Side-chain replacements in a nanobody designed against TsaE

The target was the tRNA threonylcarbamoyladenosine biosynthesis protein TsaE from unclassified Candidatus Saccharibacteria.

Target sequence: MWQTSSTGYADTERLGESLGQLLKGGEVLELCADLGGGKTTFTRGLARGLESQDTVSSPTFTLKKIYKGRAGLEIHHFDFYRLNEPGIVADQLAESLKDLKVVTVVEWSDSIRDVLPEERLCIEFHPTSDVAEKRTMHIHYPESKAALIKELETNLTEVEP

Starting nanobody, numbered sequentially along the chain: QVQLVETGGGLVQAGGSLRLSCATSGFTGPILFTGWYRQAPGKERELVASILGKSLISYADSVKGRFTISRDNAKNTISLEMNSLKPDDTAVYYCNIIRYSPGWESNWGQGTQVTVSS

Predicted complex (target, then binder):
């Protein structure tokens, strides 16, 4: 597990952007937070890190959102908060999970957590104390992703003289 | 090799009950989705009951309160208990599973006919 702090939306977006710059396709990200916990802000950063020019919005009440990025990569962003079309969503999730050009991002995944790939990042957004926008973010990752997280940490702590 | 075999269909009077079973074999990975679909002649296939992930159950409005889906992992079966059957429930019923293998795969049974007479 790796953790960092965010003092507001800009920090949360920067974390997403830094991670997105390192993604190569095929990654699965599970985002865990209460409503308004920074998931859309993080995803906006992620899309920017993939060099997407698409507008990022919450996929709640839609099947999924697709953000096109560099080198044919795409983010497929699913929200399981309220399912209207569970068969169609399941088919689309399965197609996204097997596509090596796709970064799959899932929110509200409690109902499917046990069947998501073990090779995934689980990103938790924890509120801290009295500051409404301040978060402690925890990233749980498998050993196979340890190099990715180490590079992320290095990039986030990079300082000009 | 993955196989899905539906049983339990047949002819039943309106108001009656049937229990469909879907026997699964040849797979060992996690199941993302289990669904019962039906297709009446000349109509599109529709999802009537499903389990997403471990326990998120959903029903079509037309069958809520009358149909119950369940999964028995020990017996590798998926069941649909159908009560208070109506002529409009007449269709071929198919089970569907989306499961993990390298590259998530969707598998379908061959279907079982349910006919509800007035």
């Amino acid at each position: 597990m790796w953790q960092t702090s965010s003092t507001g939306y800009a920090d949360t977006e920067r974390l997403g952007e830094s991670l997105g710059q390192l993604l190569k396709g095929g990654e699965v990200l599970e985002l865990c937070a209460d409503l308004g916990g920074g998931k859309t802000t993080f995803t906006r950063g992620l899309a920017r890190g993939l060099e997407s020019q698409d507008t990022v919005s919450s996929p709640t009440f839609t099947l999924k959102k697709i953000y096109k990025g560099r080198a044919g990569l795409e983010i497929h962003h699913f929200d399981f908060y309220r399912l209207n079309e569970p068969g169609i969503v399941a088919d689309q999730l399965a197609e996204s999970l097997k596509d090596l050009k796709v970064v799959t991002v899932v929110e509200w995944s409690d109902s499917i957590r046990d069947v998501l790939p073990e090779e995934r990042l689980c990103i938790e957004f924890h509120p801290t104390s009295d500051v409404a926008e301040k978060r402690t973010m925890h990233i749980h990752y498998p050993e196979s992703k340890a190099a990715l997280i180490k590079e992320l940490e290095t990039n986030l702590t990079e300082v000009e003289p | 090799q993955v196989q899905l075999v539906e049983t339990g269909g047949g002819l039943v009077q309106a108001g009656g009950s049937l229990r469909l079973s879907c026997a699964t074999s040849g797979f060992t990975g996690p199941i993302l989705f289990t669904g019962w679909y039906r297709q009446a002649p000349g109509k599109e296939r529709e999802l009537v009951a499903s389990i997403l992930g471990k326990s998120l159950i959903s029903y079509a409005d037309s069958v809520k309160g009358r149909f119950t889906i369940s999964r028995d992992n020990a017996k590798n079966t998926i069941s649909l208990e159908m009560n208070s059957l109506k002529p409009d429930d007449t269709a071929v019923y198919y089970c569907n599973i989306i499961r993990y293998s390298p590259g998530w795969e969707s598998n379908w049974g061959q279907g079982t006919q349910v006919t509800v007479s007035s």

Every structure and every effect on binding described here was computed by a predictive model, not measured.

Step 1. Serine 101 to proline was tried in the nanobody's CDR3, where the serine had no regular contact with the target. The variant scored below the starting design, which remained the working design. Pro101 also stayed clear of the target, although neighboring Tyr100 gained contact with target Pro117. The contacts did not explain the decline; proline may have restricted the loop unfavorably.

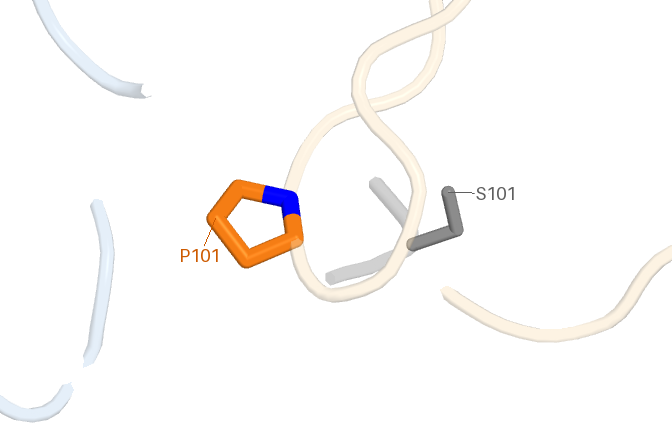
Serine 101 to proline is shown with the old side chain in gray and the new one in orange, and no target residue (blue in close-ups) near enough to draw. Dashes in these pictures mark polar contacts in a single prediction; the text counts only contacts that most of the models share.

Step 2. In CDR2, the replacement was serine 55 to aspartate. This serine likewise had no consistent partner on the target. Predicted affinity rose, and the variant became the working design. Asp55 formed a hydrogen bond to target Ser111, while binder Lys54 lost its salt bridge to target Asp114 and binder Leu56 lost contact with that same serine. A carboxylate is a good hydrogen-bond acceptor, and the new bond apparently outweighed both losses.

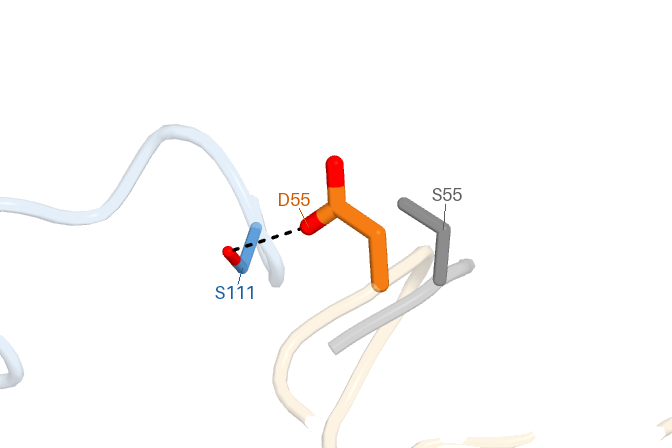
Serine 55 to aspartate is shown beside target Ser111.

Step 3. Phenylalanine 33 to leucine altered a CDR1 residue whose ring lay against target Pro86, Gly87 and Ala90. The replacement was computed to be strongly unfavorable and was dropped. The nanobody could no longer be placed reliably, so no new contacts could be read. These small helical residues probably offered a shallow surface that a flat ring covered better than a branched aliphatic side chain.

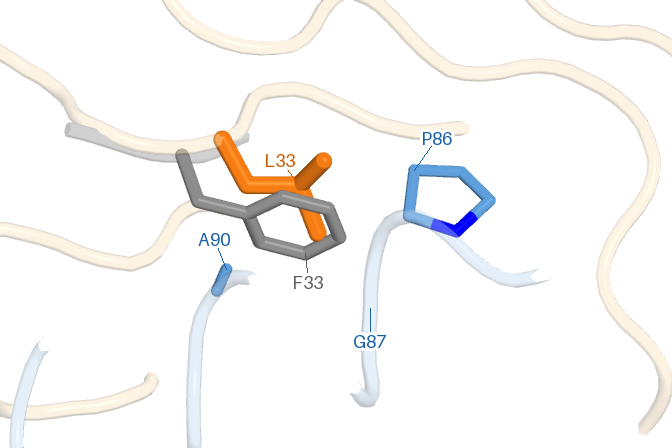
Phenylalanine 33 to leucine is shown with target Pro86, Gly87 and Ala90.

Step 4. Phenylalanine 33 to arginine exchanged the same binder ring, over target Pro86, Gly87 and Ala90, for a long, positively charged side chain. Predicted affinity fell sharply, and Phe33 stayed. The modelled complex was too uncertain to interpret. Burying a flexible, charged group against this nonpolar patch was probably costly.

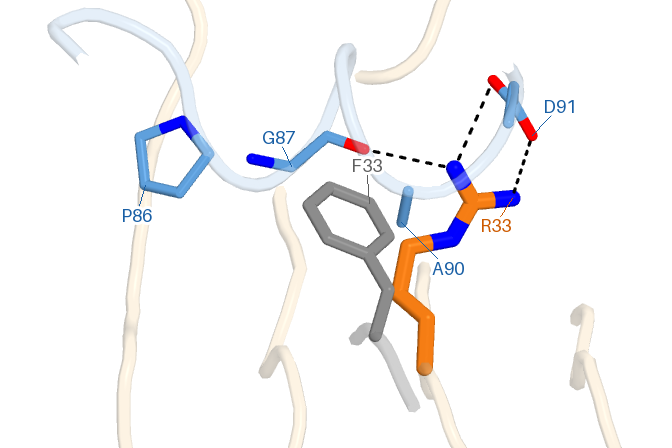
Phenylalanine 33 to arginine is shown with target Pro86, Gly87, Ala90 and Asp91.

Step 5. Leucine 32 to phenylalanine was made in CDR1, where the leucine nestled against target Leu93, Ile112 and Val115. The variant scored far below the working design and was discarded. No dependable binding geometry emerged. Both side chains are hydrophobic, so the likely problem was shape, with the larger, rigid ring fitting poorly among the target's aliphatic groups.

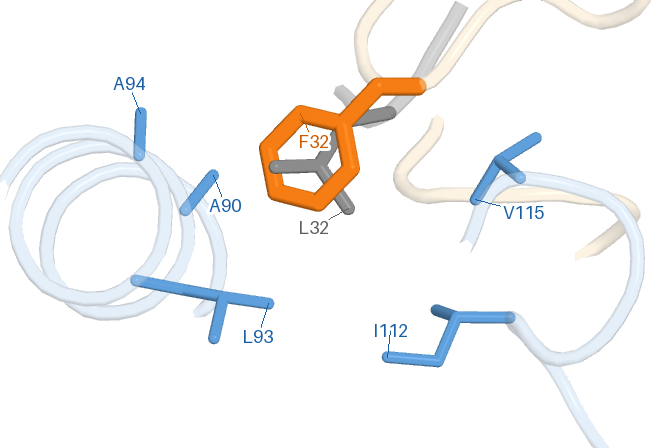
Leucine 32 to phenylalanine is shown among target Ala90, Leu93, Ala94, Ile112 and Val115.

Step 6. Leucine 32 to isoleucine preserved the size of the binder side chain touching target Leu93, Ile112 and Val115, but moved its branch toward the backbone. It was predicted to diminish binding greatly, so Leu32 was retained. The nanobody's position on the target became uncertain. That even an isomer fared so poorly suggested that the site depended on leucine's particular shape.

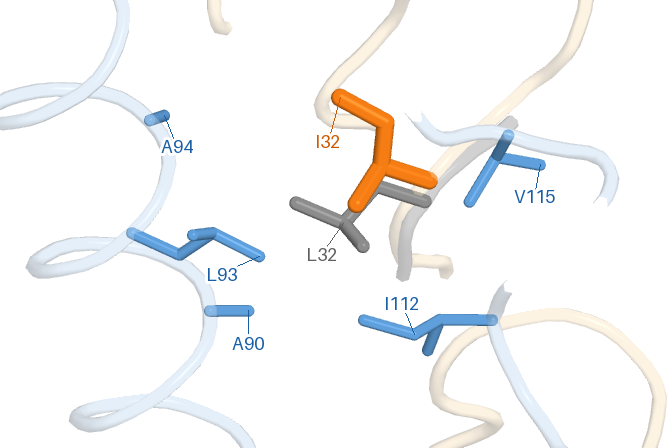
Leucine 32 to isoleucine is shown among target Ala90, Leu93, Ala94, Ile112 and Val115.

Step 7. Proline 30 to leucine changed a CDR1 residue that rested on target Val115. Predicted affinity was essentially unchanged, and the working design kept Pro30. Leu30 touched the same valine, suggesting that either nonpolar side chain could supply this contact and that proline's rigidity was not essential.

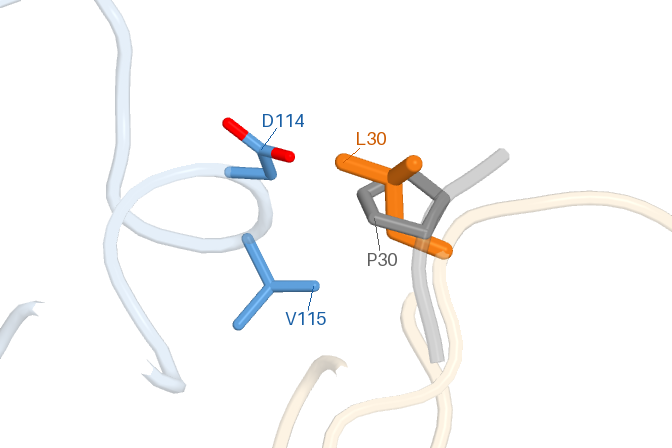
Proline 30 to leucine is shown with target Asp114 and Val115.

Step 8. Phenylalanine 33 to tyrosine added a hydroxyl to the binder ring covering target Pro86, Gly87 and Ala90. The variant scored far below the working design and was set aside. It gave no trustworthy arrangement of the two proteins. Aromaticity alone seemed insufficient, and the hydroxyl may have lacked either room or a hydrogen-bond partner.

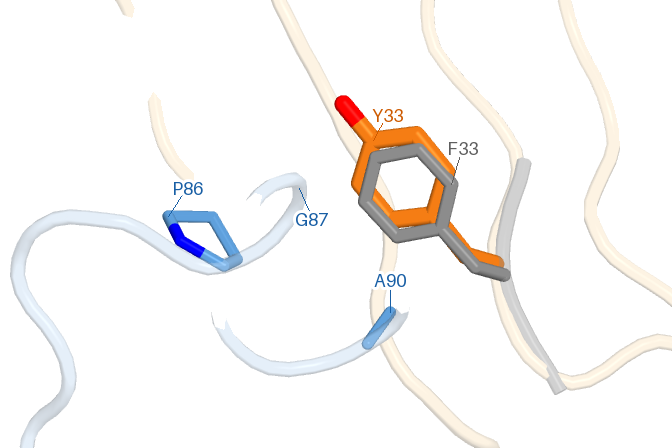
Phenylalanine 33 to tyrosine is shown with target Pro86, Gly87 and Ala90.

Step 9. Two binder replacements came together, phenylalanine 33 to tryptophan and leucine 56 to lysine. The phenylalanine had contacted target Pro86, Gly87 and Ala90, and the CDR2 leucine had contacted target Leu83. The pair was computed to be highly unfavorable, and neither was kept. The binding mode was unresolved. An oversized ring, a charge beside the target's leucine, or both could have been responsible.

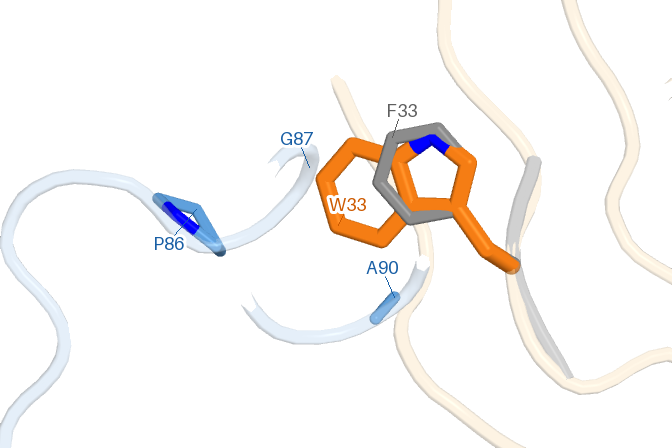
Phenylalanine 33 to tryptophan is shown with target Pro86, Gly87 and Ala90.

Step 10. Phenylalanine 33 to aspartate put a short, acidic side chain where the binder had met target Pro86, Gly87 and Ala90. Predicted affinity fell steeply, leaving the working design as it was. No contacts could be assigned with confidence. Aspartate probably left the patch uncovered while introducing a charge that nothing there could balance.

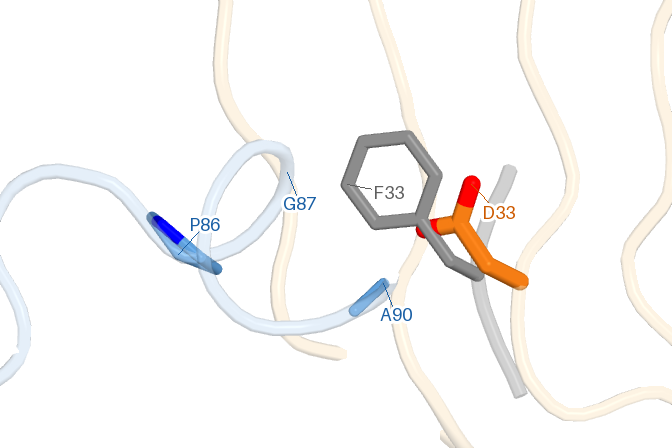
Phenylalanine 33 to aspartate is shown with target Pro86, Gly87 and Ala90.

Step 11. Phenylalanine 33 to threonine substituted a small, uncharged residue for the binder ring on target Pro86, Gly87 and Ala90. This was predicted to diminish binding severely and was not adopted. The nanobody again had no well-defined placement. Threonine was probably too small to cover the patch, and the variants so far pointed to a need for phenylalanine's combination of size, flatness and nonpolarity.

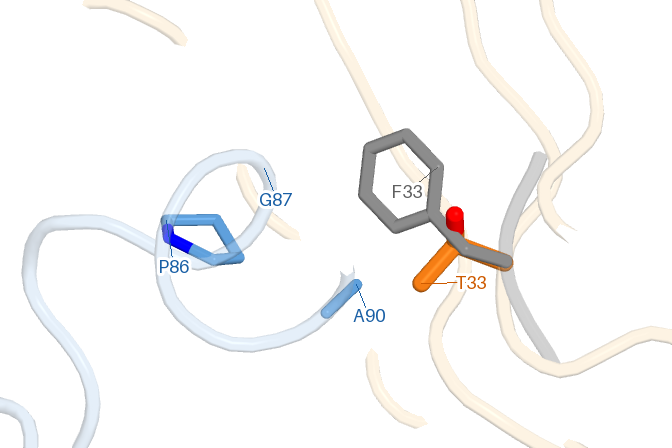
Phenylalanine 33 to threonine is shown superimposed on the earlier design's pose, with target Pro86, Gly87 and Ala90.

Step 12. Serine 50 to proline was tried in CDR2, where the serine only grazed target Pro86. The variant scored far below the working design, so Ser50 remained. Pro50 and binder Ser58 both settled against target Pro86, but binder Leu32 lost contact with target Ile112. Proline, which lacks a backbone hydrogen-bond donor, may have distorted the local structure and disturbed the hydrophobic packing nearby.

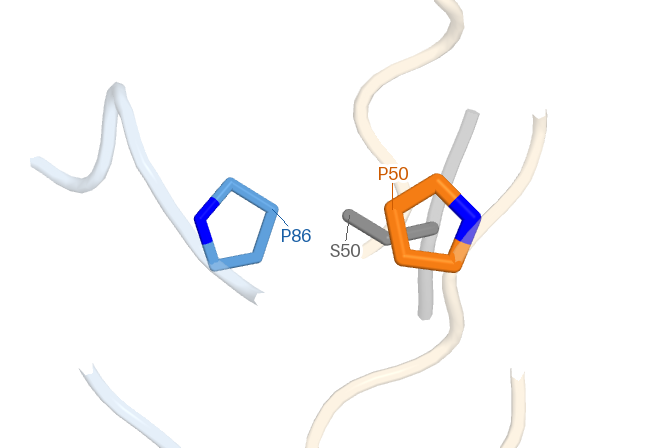
Serine 50 to proline is shown beside target Pro86.

Step 13. Serine 58 to asparagine lengthened another CDR2 residue in marginal contact with target Pro86. The variant scored about level with the working design and was not carried forward. Asn58 made fuller contact with that proline, but a polar amide against a nonpolar ring apparently added little.

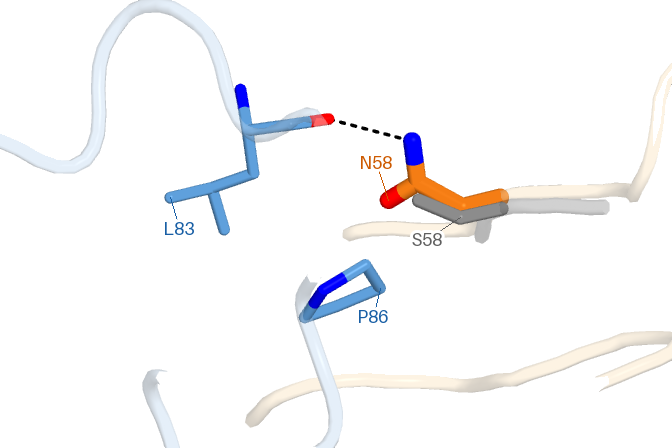
Serine 58 to asparagine is shown with target Leu83 and Pro86.

Step 14. Leucine 56 to isoleucine in CDR2 was combined with tyrosine 100 to arginine in CDR3. The leucine had touched target Leu83, while the tyrosine had no persistent target contact. The pair was predicted to boost binding, and both entered the working design. Ile56 retained target Leu83 and also reached target Ser111. Arg100 lay against target Val115 and hydrogen-bonded to the target backbone at Val115 and Leu116, while binder Trp104 regained the contact with target Pro117 seen in the starting design. Arginine's long side chain suits donating hydrogen bonds to exposed carbonyls, and isoleucine may have fitted its site better, but their contributions could not be separated.

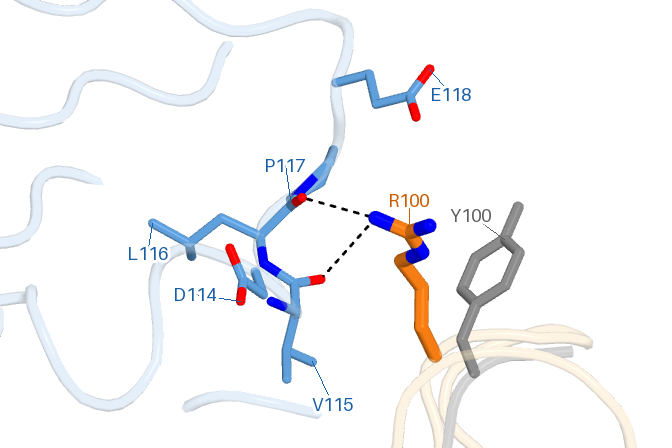
Tyrosine 100 to arginine is shown with target Asp114, Val115, Leu116, Pro117 and Glu118.

Step 15. Serine 101 to proline was repeated in CDR3, now beside Arg100, with the serine still making no regular target contact. It was computed to be strongly unfavorable, and Ser101 was kept. Pro101 did not engage the target, and binder Arg100 lost its hydrogen bond to the backbone of target Val115. As in step 1, proline may have imposed an unsuitable loop shape, with the lost bond perhaps only a symptom.

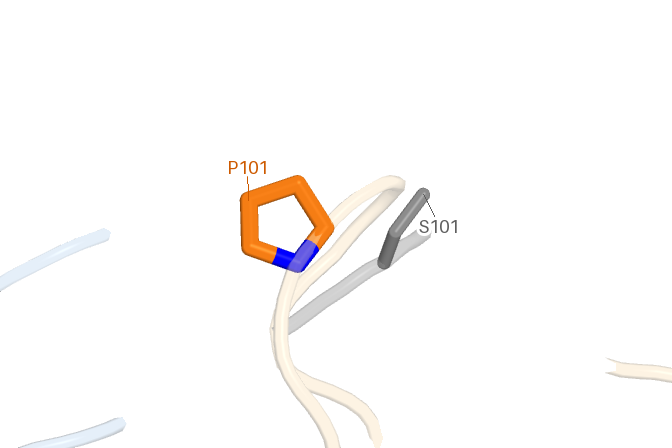
Serine 101 to proline is shown with no target residue near enough to draw.

Step 16. Arginine 99 to proline changed another CDR3 residue without a consistent target partner. Predicted affinity rose, and Pro99 joined the working design. The proline made no regular contact itself, but the interface shifted. Binder Pro30 gained contact with target Asp114, binder Leu32 with target Ala94, and binder Leu52 with target Ala90. Meanwhile, binder Ile98 lost target Asp91, and binder Arg100 lost its hydrogen bonds to the target backbone at Val115 and Leu116. Proline here may have stiffened CDR3 in a shape that let the other loops sit more snugly, which would make those particular bonds dispensable.

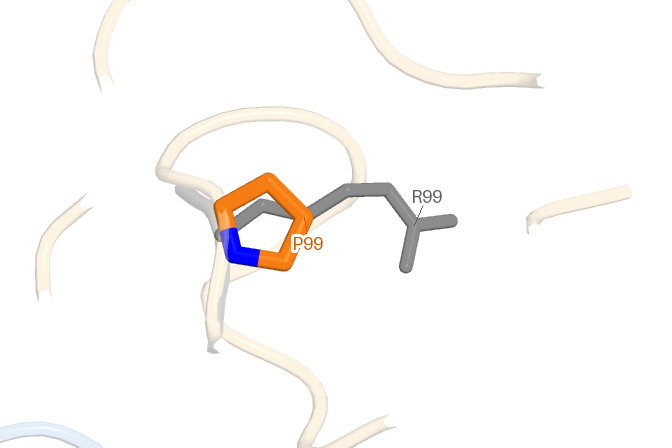
Arginine 99 to proline is shown with no target residue near enough to draw.

The best design overall was the one from step 16, which scored far above the start and had a confidently predicted interface. It carried serine 55 to aspartate, leucine 56 to isoleucine, arginine 99 to proline and tyrosine 100 to arginine.

Final nanobody: QVQLVETGGGLVQAGGSLRLSCATSGFTGPILFTGWYRQAPGKERELVASILGKDIISYADSVKGRFTISRDNAKNTISLEMNSLKPDDTAVYYCNIIPRSPGWESNWGQGTQVTVSS

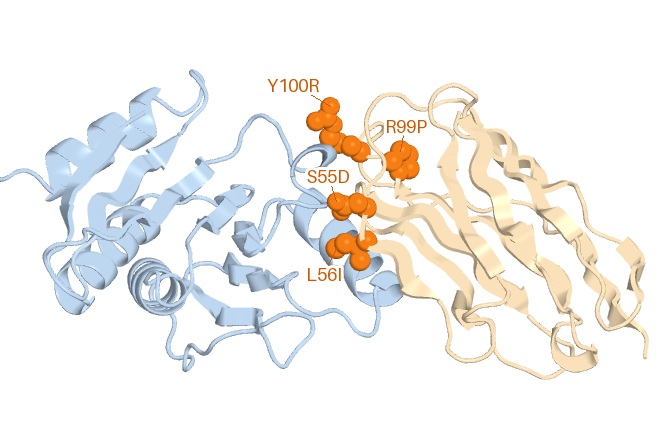
The final complex is shown with the target in pale blue, the nanobody in pale orange and the side chains that differ from the start as orange spheres.

Against this target, the predictions favored a closely fitted nonpolar core. They called for phenylalanine at binder position 33, over target Pro86, Gly87 and Ala90, and leucine at position 32, against target Ala90, Leu93, Ala94, Ile112 and Val115. Position 30 accepted either proline or leucine. Binder Leu52, Ile98 and Trp104 extended the modelled hydrophobic surface, binder Lys54 paired its backbone with that of target Ser111, and binder Glu105 formed a salt bridge with target Lys98, although none of these was varied.

Around that core, the predictions favored a hydrogen-bonding aspartate at binder position 55, facing target Ser111. They also favored, as a pair, a nonpolar isoleucine at 56 and an arginine at 100, the latter ending up bonded to the backbone of target Asp114. Proline was favorable at binder position 99, probably through loop shape, whereas fuller contact from asparagine at 58 brought no gain. The changes to avoid, by these predictions, were proline at binder positions 50 or 101 and even conservative replacements of Leu32 or Phe33.